# A helical minibinder against an anti-sigma factor antagonist

The starting design is an 84-residue minibinder that lays its third and fourth helices against a mostly helical face of its target, an anti-sigma factor antagonist from Bacillaceae. All structures and binding outcomes described here come from computation, and none has been measured.

Target sequence: MSLTIDMLKEGSQMTLYVKGVLDISTTKILDQTLEEIGNIDQLVVDLEGLEFIDSTGVGSIINAIRLSEKQKCKLKLQGMNPMIHDIFDTLGVYYILETVQKEIV

Starting binder: QEEEEEEDEAEFARLFDEIEQENEAVLEEFVNYMAAGDILGMLDLAARTRPRQGLKLIRLLAIYLKRGGPRFFRRFLRRRRRRR

Computed backbone of the complex, before any changes:
């Protein structure tokens, strides 16, 4: 199982295109990428290329939310397929993200 | 509205009990964050907790925020004590 992340920086916005499988064997790749971004105003995590996610993978998405709150960086999640959308909706990930983001100007 | 609130609180209570049985220490730490309104602490604990329990903590956090945060949690604890 593999994961690739393509990065696109546009001014103070960074977009991460996450492709493949996000699970226990690959989450460190995303976690390490998140630590390397530096100072930015907006982080976009695009999941259009994400084929599969497990409970460990969701933990890395939560880690992205945690870092956005800690650094006061706006975070946007996009490109979720129906399966991933259902997982995030059921857990309340969107509600957590909205609540955290209200504290960021 | 009232029906949704009751469903959320029931789910919260079930998850709270499950985590207590599985890992009382993790729940105690999470409870301290909930009482303090410390969202960053709750996110940090969820992210570094074993995946199955971490997802339950994430769901607890979502309900907590939806229902009013620290005020909801204090009400939950008060009702829980009365049932014992």
């Amino acid at each position: 199982m593999s994961l690739t992340i393509d990065m696109l920086k546009e001014g103070s916005q960074m977009t991460l295109y996450v492709k493949g499988v996000l699970d226990i064997s690959t989450t460190k790749i995303l976690d390490q990428t998140l630590e390397e971004i530096g100072n930015i105003d907006q982080l976009v995590v695009d999941l259009e290329g994400l084929e599969f996610i497990d409970s460990t993978g969701v933990g890395s998405i939560i880690n992205a939310i945690r870092l956005s709150e800690k650094q006061k960086c706006k975070l946007k999640l996009q490109g979720m397929n129906p399966m991933i959308h259902d997982i995030f909706d059921t857990l309340g990930v969107y509600y957590i993200l909205e609540t955290v983001q209200k504290e960021i100007v | 509205q009232e029906e949704e609130e009751e469903e959320d609180e029931a789910e919260f209570a079930r998850l709270f009990d499950e985590i207590e049985q599985e890992n009382e220490a993790v729940l105690e730490e999470f409870v301290n964050y909930m009482a303090a309104g410390d969202i960053l602490g709750m996110l940090d604990l969820a992210a570094r907790t074993r995946p199955r329990q971490g997802l339950k903590l994430i769901r607890l956090l979502a309900i907590y925020l939806k229902r009013g945060g620290p005020r909801f949690f204090r009400r939950f604890l008060r009702r829980r004590r009365r049932r014992r």

Helix 4 makes most of the contacts. Binder P51 rests on target S55 and T56, and binder L55, I58, L61, A62 and L65 form a nonpolar stripe across the target's V58, I62, L91, G92, Y95, I96 and T99. Beside that stripe, binder R59 hydrogen-bonds to the backbone of target T90, and binder K66 lies against target Y95. From helix 3, L40, L43 and D44 gather around target R66, with D44 forming a salt bridge.

Each round alters the parent sequence, meaning the best design so far, and is compared with it. Substitutions always refer to the binder.

## Round 1: R59F

R59F, in helix 4, scores far below the parent sequence. The arginine lies along target L91 while hydrogen-bonding to the T90 backbone, and with phenylalanine the binder has no reliable placement. A ring offers nonpolar surface but cannot donate a hydrogen bond, so the polar tip probably matters.

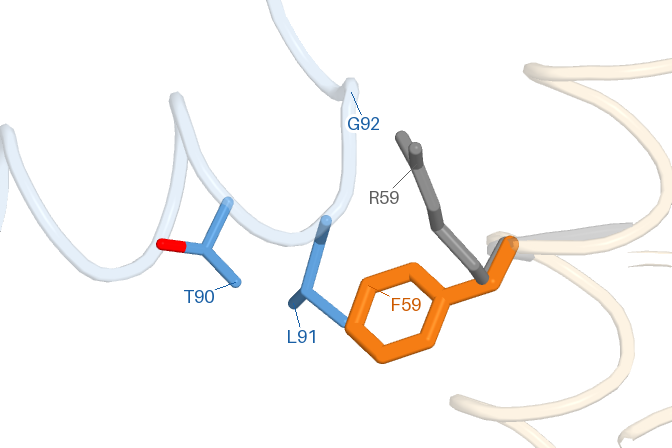
R59F laid onto the earlier design's pose near target T90, L91 and G92, with the old side chain in gray, the new one in orange and target residues in blue. The close-ups each come from a single predicted structure, whose polar contacts are dashed; a bond that most other predictions lack is treated as absent in the text.

## Round 2: A62G

With A62G, predicted binding is greatly reduced. The alanine methyl on helix 4 sits against target G92, in a loop, and I96, whereas the glycine variant cannot be positioned with confidence. Glycine may both leave a gap in a close fit and loosen the helix.

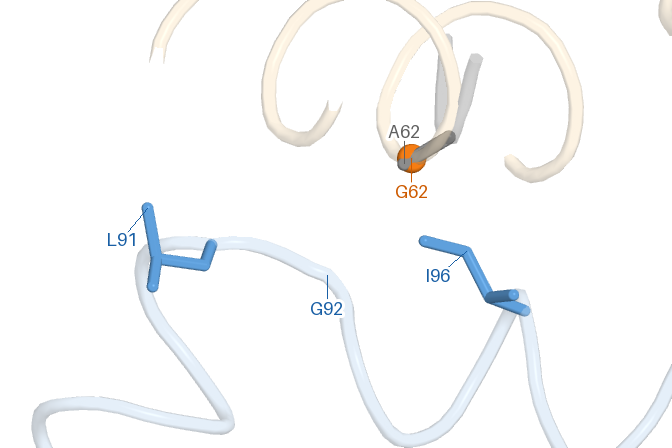
A62G with target L91, G92 and I96.

## Round 3: L55Q+L61Q

L55Q+L61Q is a much poorer predicted binder. Binder L55 had covered target S55, V58 and L91, and binder L61 had met target I96; now no convincing complex emerges. Polar amides are likely a poor match for this largely greasy surface, though the blame cannot be divided between them.

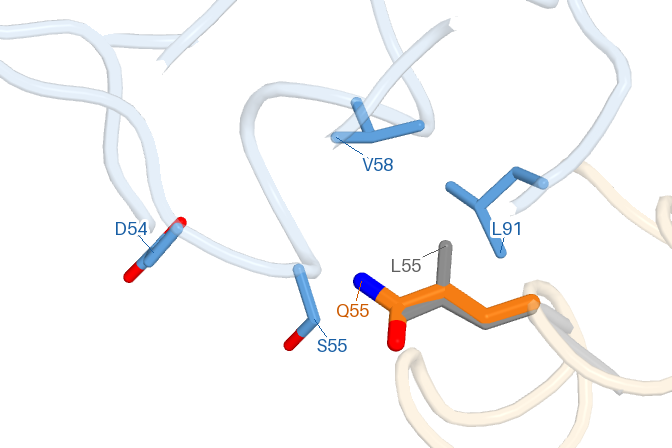
L55Q laid onto the earlier design's pose, near target D54, S55, V58 and L91.

## Round 4: R59G

R59G ranks far lower, and its binding mode is uncertain. Glycine gives up both the hydrogen bond to target T90 and the contact with L91. Since a large ring fares badly here too, the position seems to need arginine's combination of reach and hydrogen bonding.

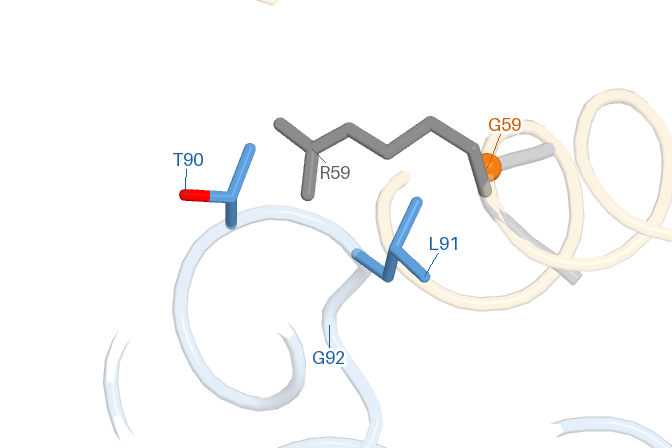
R59G with target T90, L91 and G92.

## Round 5: D44T+L55M

Predicted binding falls sharply with D44T+L55M. On helix 3, threonine only grazes target R66, where aspartate made a salt bridge. On helix 4, methionine keeps target S55 and L91 but misses V58, which leucine's branched end reached. Either loss could contribute.

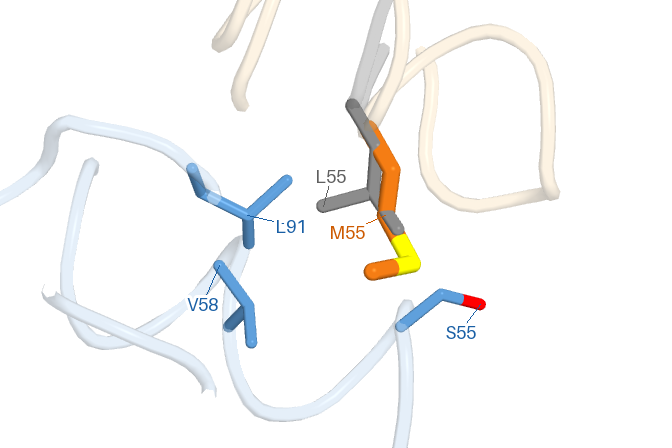
L55M with target S55, V58 and L91.

## Round 6: D44Y

D44Y scores below the parent sequence. Tyrosine still leans on target R66, but a neutral side chain cannot keep the salt bridge. Contact with the arginine apparently does not make up for the lost charge pairing.

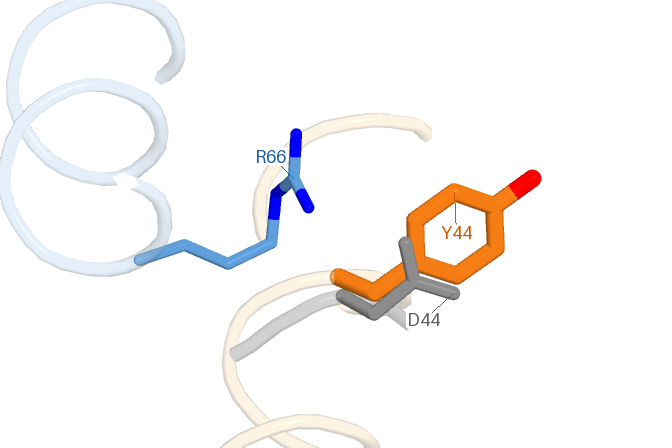
D44Y with target R66.

## Round 7: L40S+L65A

The pair L40S+L65A ranks lower. Serine on helix 3 trades leucine's contacts with target R66 and K70 for a hydrogen bond to E69. Alanine on helix 4 still touches target Y95 and T99 but falls short of I96.

The interface also shifts. Binder I39 meets target T99, binder D44 gains a salt bridge to target K70 while losing its packing against R66, and binder P51 leaves target S55 and T56. The new interactions seem not to repay the lost packing, but neither substitution is tested alone.

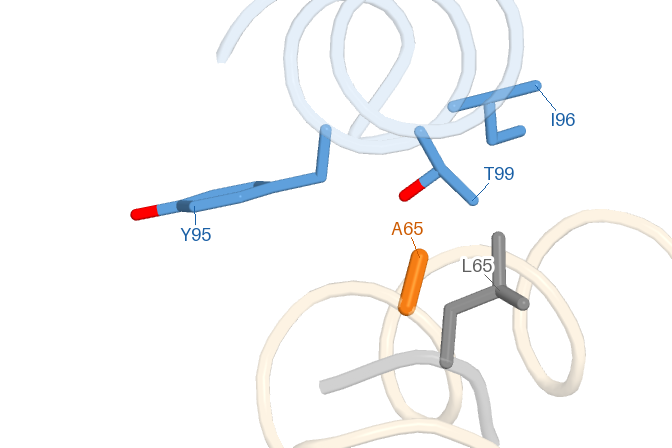
L65A with target Y95, I96 and T99.

## Round 8: L61E

L61E makes a far poorer predicted binder. Glutamate touches target I96 just as leucine did, so the likely difficulty is chemical: a carboxylate beside a hydrocarbon side chain gives up water and gets no polar partner in return.

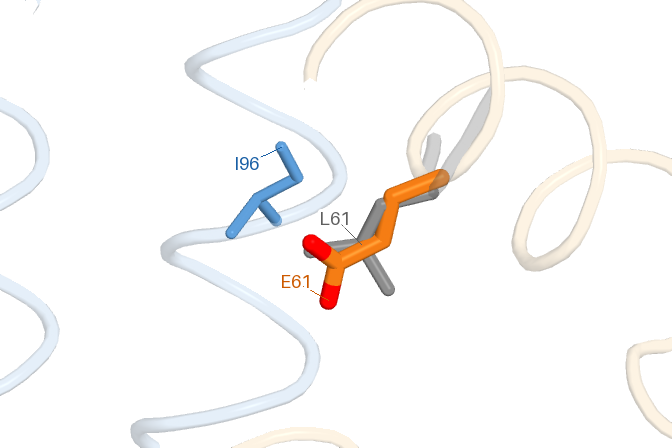
L61E with target I96.

## Round 9: D44N

D44N scores far below the parent sequence. Asparagine has nearly the shape of aspartate and stays against target R66, but the salt bridge becomes an ordinary hydrogen bond. Every replacement so far removes the charge, which suggests that it matters in this parent sequence. The contacts do not explain why asparagine costs more than tyrosine.

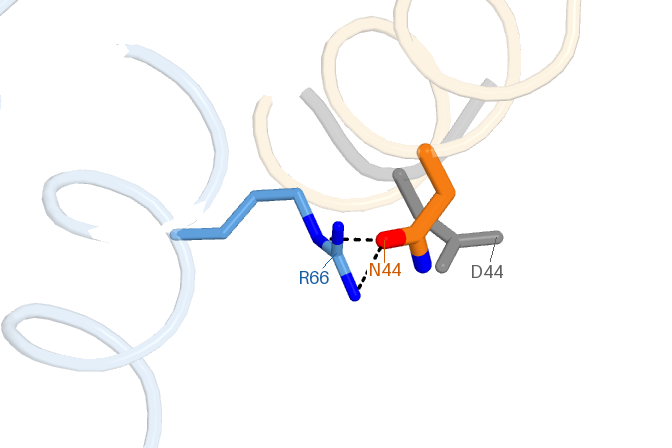
D44N with target R66.

## Round 10: A47S

Predicted binding is improved by A47S. The alanine on helix 3 only brushes target G59, whereas serine settles against target I62 and N63. A slightly larger, polar side chain plausibly fits this mixed patch more snugly, although no hydrogen bond is evident. A47S is carried forward into the parent sequence.

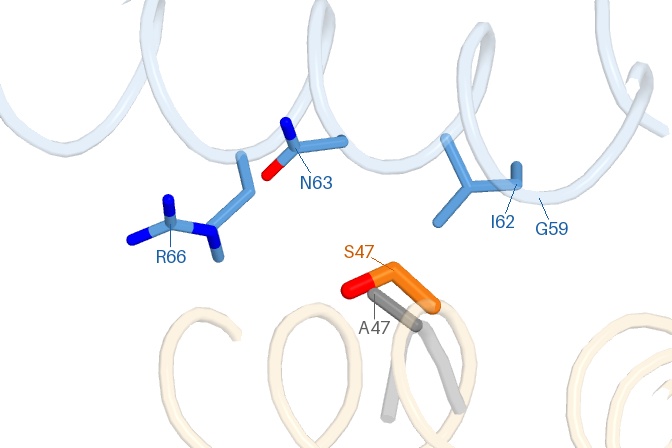
A47S with target G59, I62, N63 and R66.

## Round 11: L43I

L43I ranks much lower than the new parent sequence, in which this helix 3 leucine touches target I62, I65 and R66. Isoleucine keeps I62 and R66 but exchanges I65 for I96. Nearby, binder L40 loses target K70, binder D44 its packing on target R66, and binder S47 its contact with target I62. Branching closer to the backbone probably disturbs how the whole helix sits.

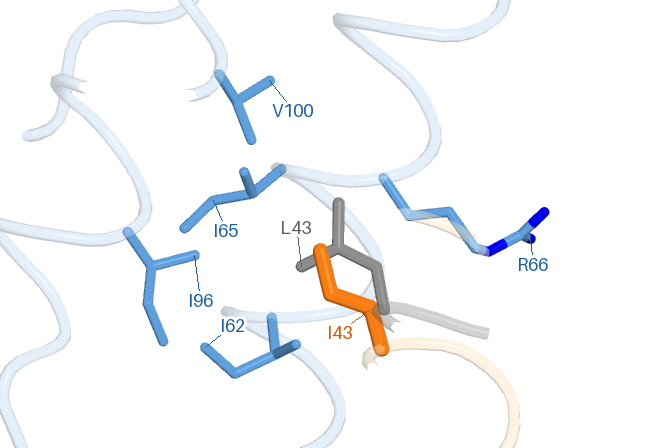
L43I with target I62, I65, R66, I96 and V100.

## Round 12: G54I+I58V

G54I+I58V scores far above the parent sequence. On helix 4, isoleucine reaches target S55, where glycine had no lasting contact, and the smaller valine retains the contact with target I62. Binder L40 no longer packs against target R66, nor binder P51 against target S55.

Replacing glycine may steady the helix as well as add surface, and valine one turn along may make room. The substitutions arrive together, so neither can take the credit alone. Both join the parent sequence.

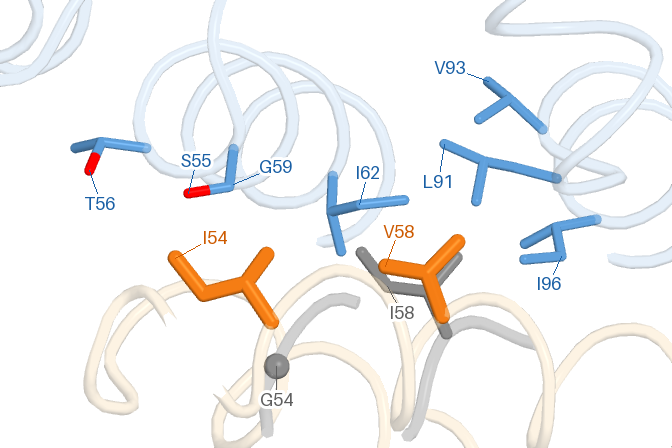
G54I+I58V with target S55, T56, G59, I62, L91, V93 and I96.

## Round 13: E24K

E24K leaves predicted binding essentially unchanged. Neither glutamate nor lysine at this helix 2 position makes a persistent contact with the target, which probably explains why reversing the charge matters so little. The parent sequence keeps E24.

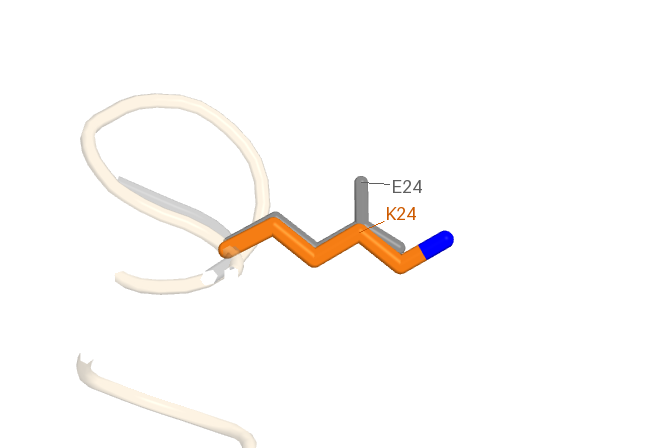
E24K, with no target residue close enough to be drawn.

## Round 14: D44N+L61I

D44N+L61I ranks about level with the parent sequence and is not adopted. Asparagine lies against target R66 and isoleucine against target I96, as their predecessors did. Binder L40 regains target R66, while binder L43 loses target I65.

D44N was very costly in round 9, but in the present parent sequence D44 touches R66 without a salt bridge, so there may be less to lose. Isoleucine, unlike glutamate, keeps position 61 nonpolar. Opposing effects of the two substitutions cannot be excluded.

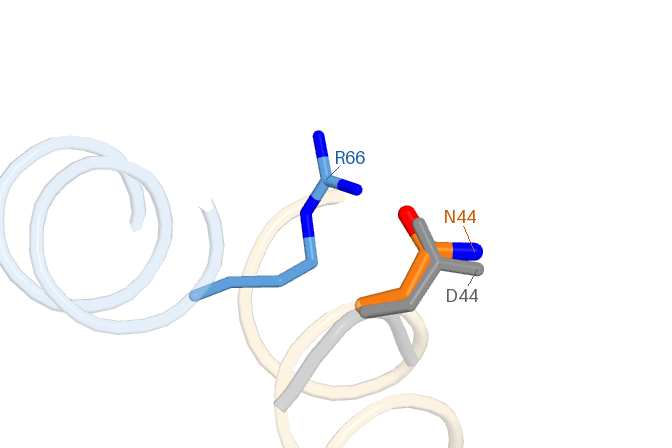
D44N with target R66.

## Round 15: E20A

With E20A the design scores about the same. This helix 1 position has no sustained contact with the target as glutamate or as alanine, so trimming it seems to leave the interface alone. The substitution is not kept.

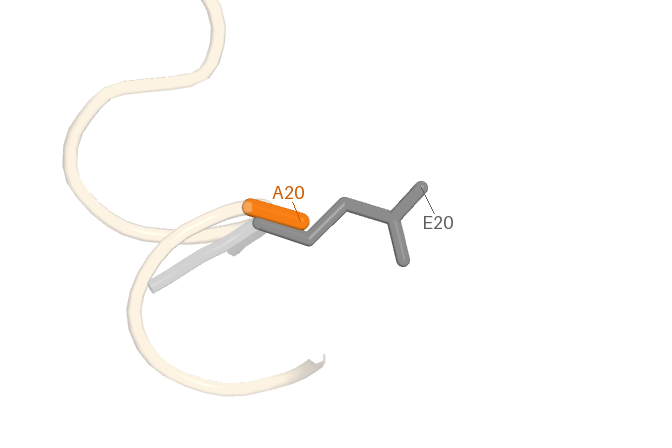
E20A, with no target residue near enough to show.

## Round 16: R14E

R14E is neither a better nor a poorer predicted binder to any clear degree. The charge reversal falls on helix 1, where neither side chain steadily engages the target, and the parent sequence stays as it is.

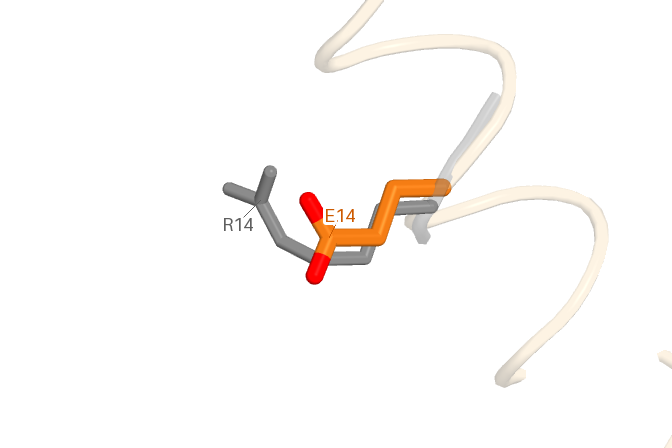
R14E, with no target residue within drawing range.

## The resulting design

The best design carries A47S+G54I+I58V. It ranks far higher than the starting binder, and its interface is predicted with confidence. In it, binder P51 makes a backbone hydrogen bond to target S55, binder R59 bonds to the backbone of both target T90 and L91, and binder L40 rests on target E69 and K70.

Final binder: QEEEEEEDEAEFARLFDEIEQENEAVLEEFVNYMAAGDILGMLDLASRTRPRQILKLVRLLAIYLKRGGPRFFRRFLRRRRRRR

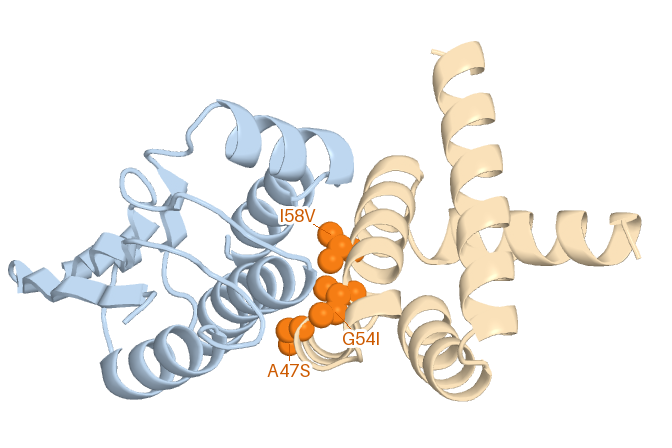
The whole final complex, with the target in pale blue, the binder in pale orange and the side chains that differ from the start as orange spheres.

## What this target wants from a binder

The predictions favor a nonpolar stripe on helix 4: leucine at binder 55 for target V58 and L91, leucine or possibly isoleucine at 61 for target I96, and alanine at 62 against target G92. Leucine at 65, over target Y95, I96 and T99, also appears useful, though it is only tested in a pair. They favor isoleucine at 54 together with valine at 58, facing target S55 and I62, and arginine at 59 to reach the backbone of target T90 and L91.

On helix 3, they favor leucine at 43 against target I62, I65 and R66, and serine at 47 beside target I62 and N63. Aspartate is the safest choice at 44, especially where it can pair with target R66.

The predictions argue against polar or charged side chains within the stripe, glycine at 59 or 62, phenylalanine at 59 and isoleucine at 43. The substitutions tried at binder 14, 20 and 24, outside the interface, make little difference to predicted binding.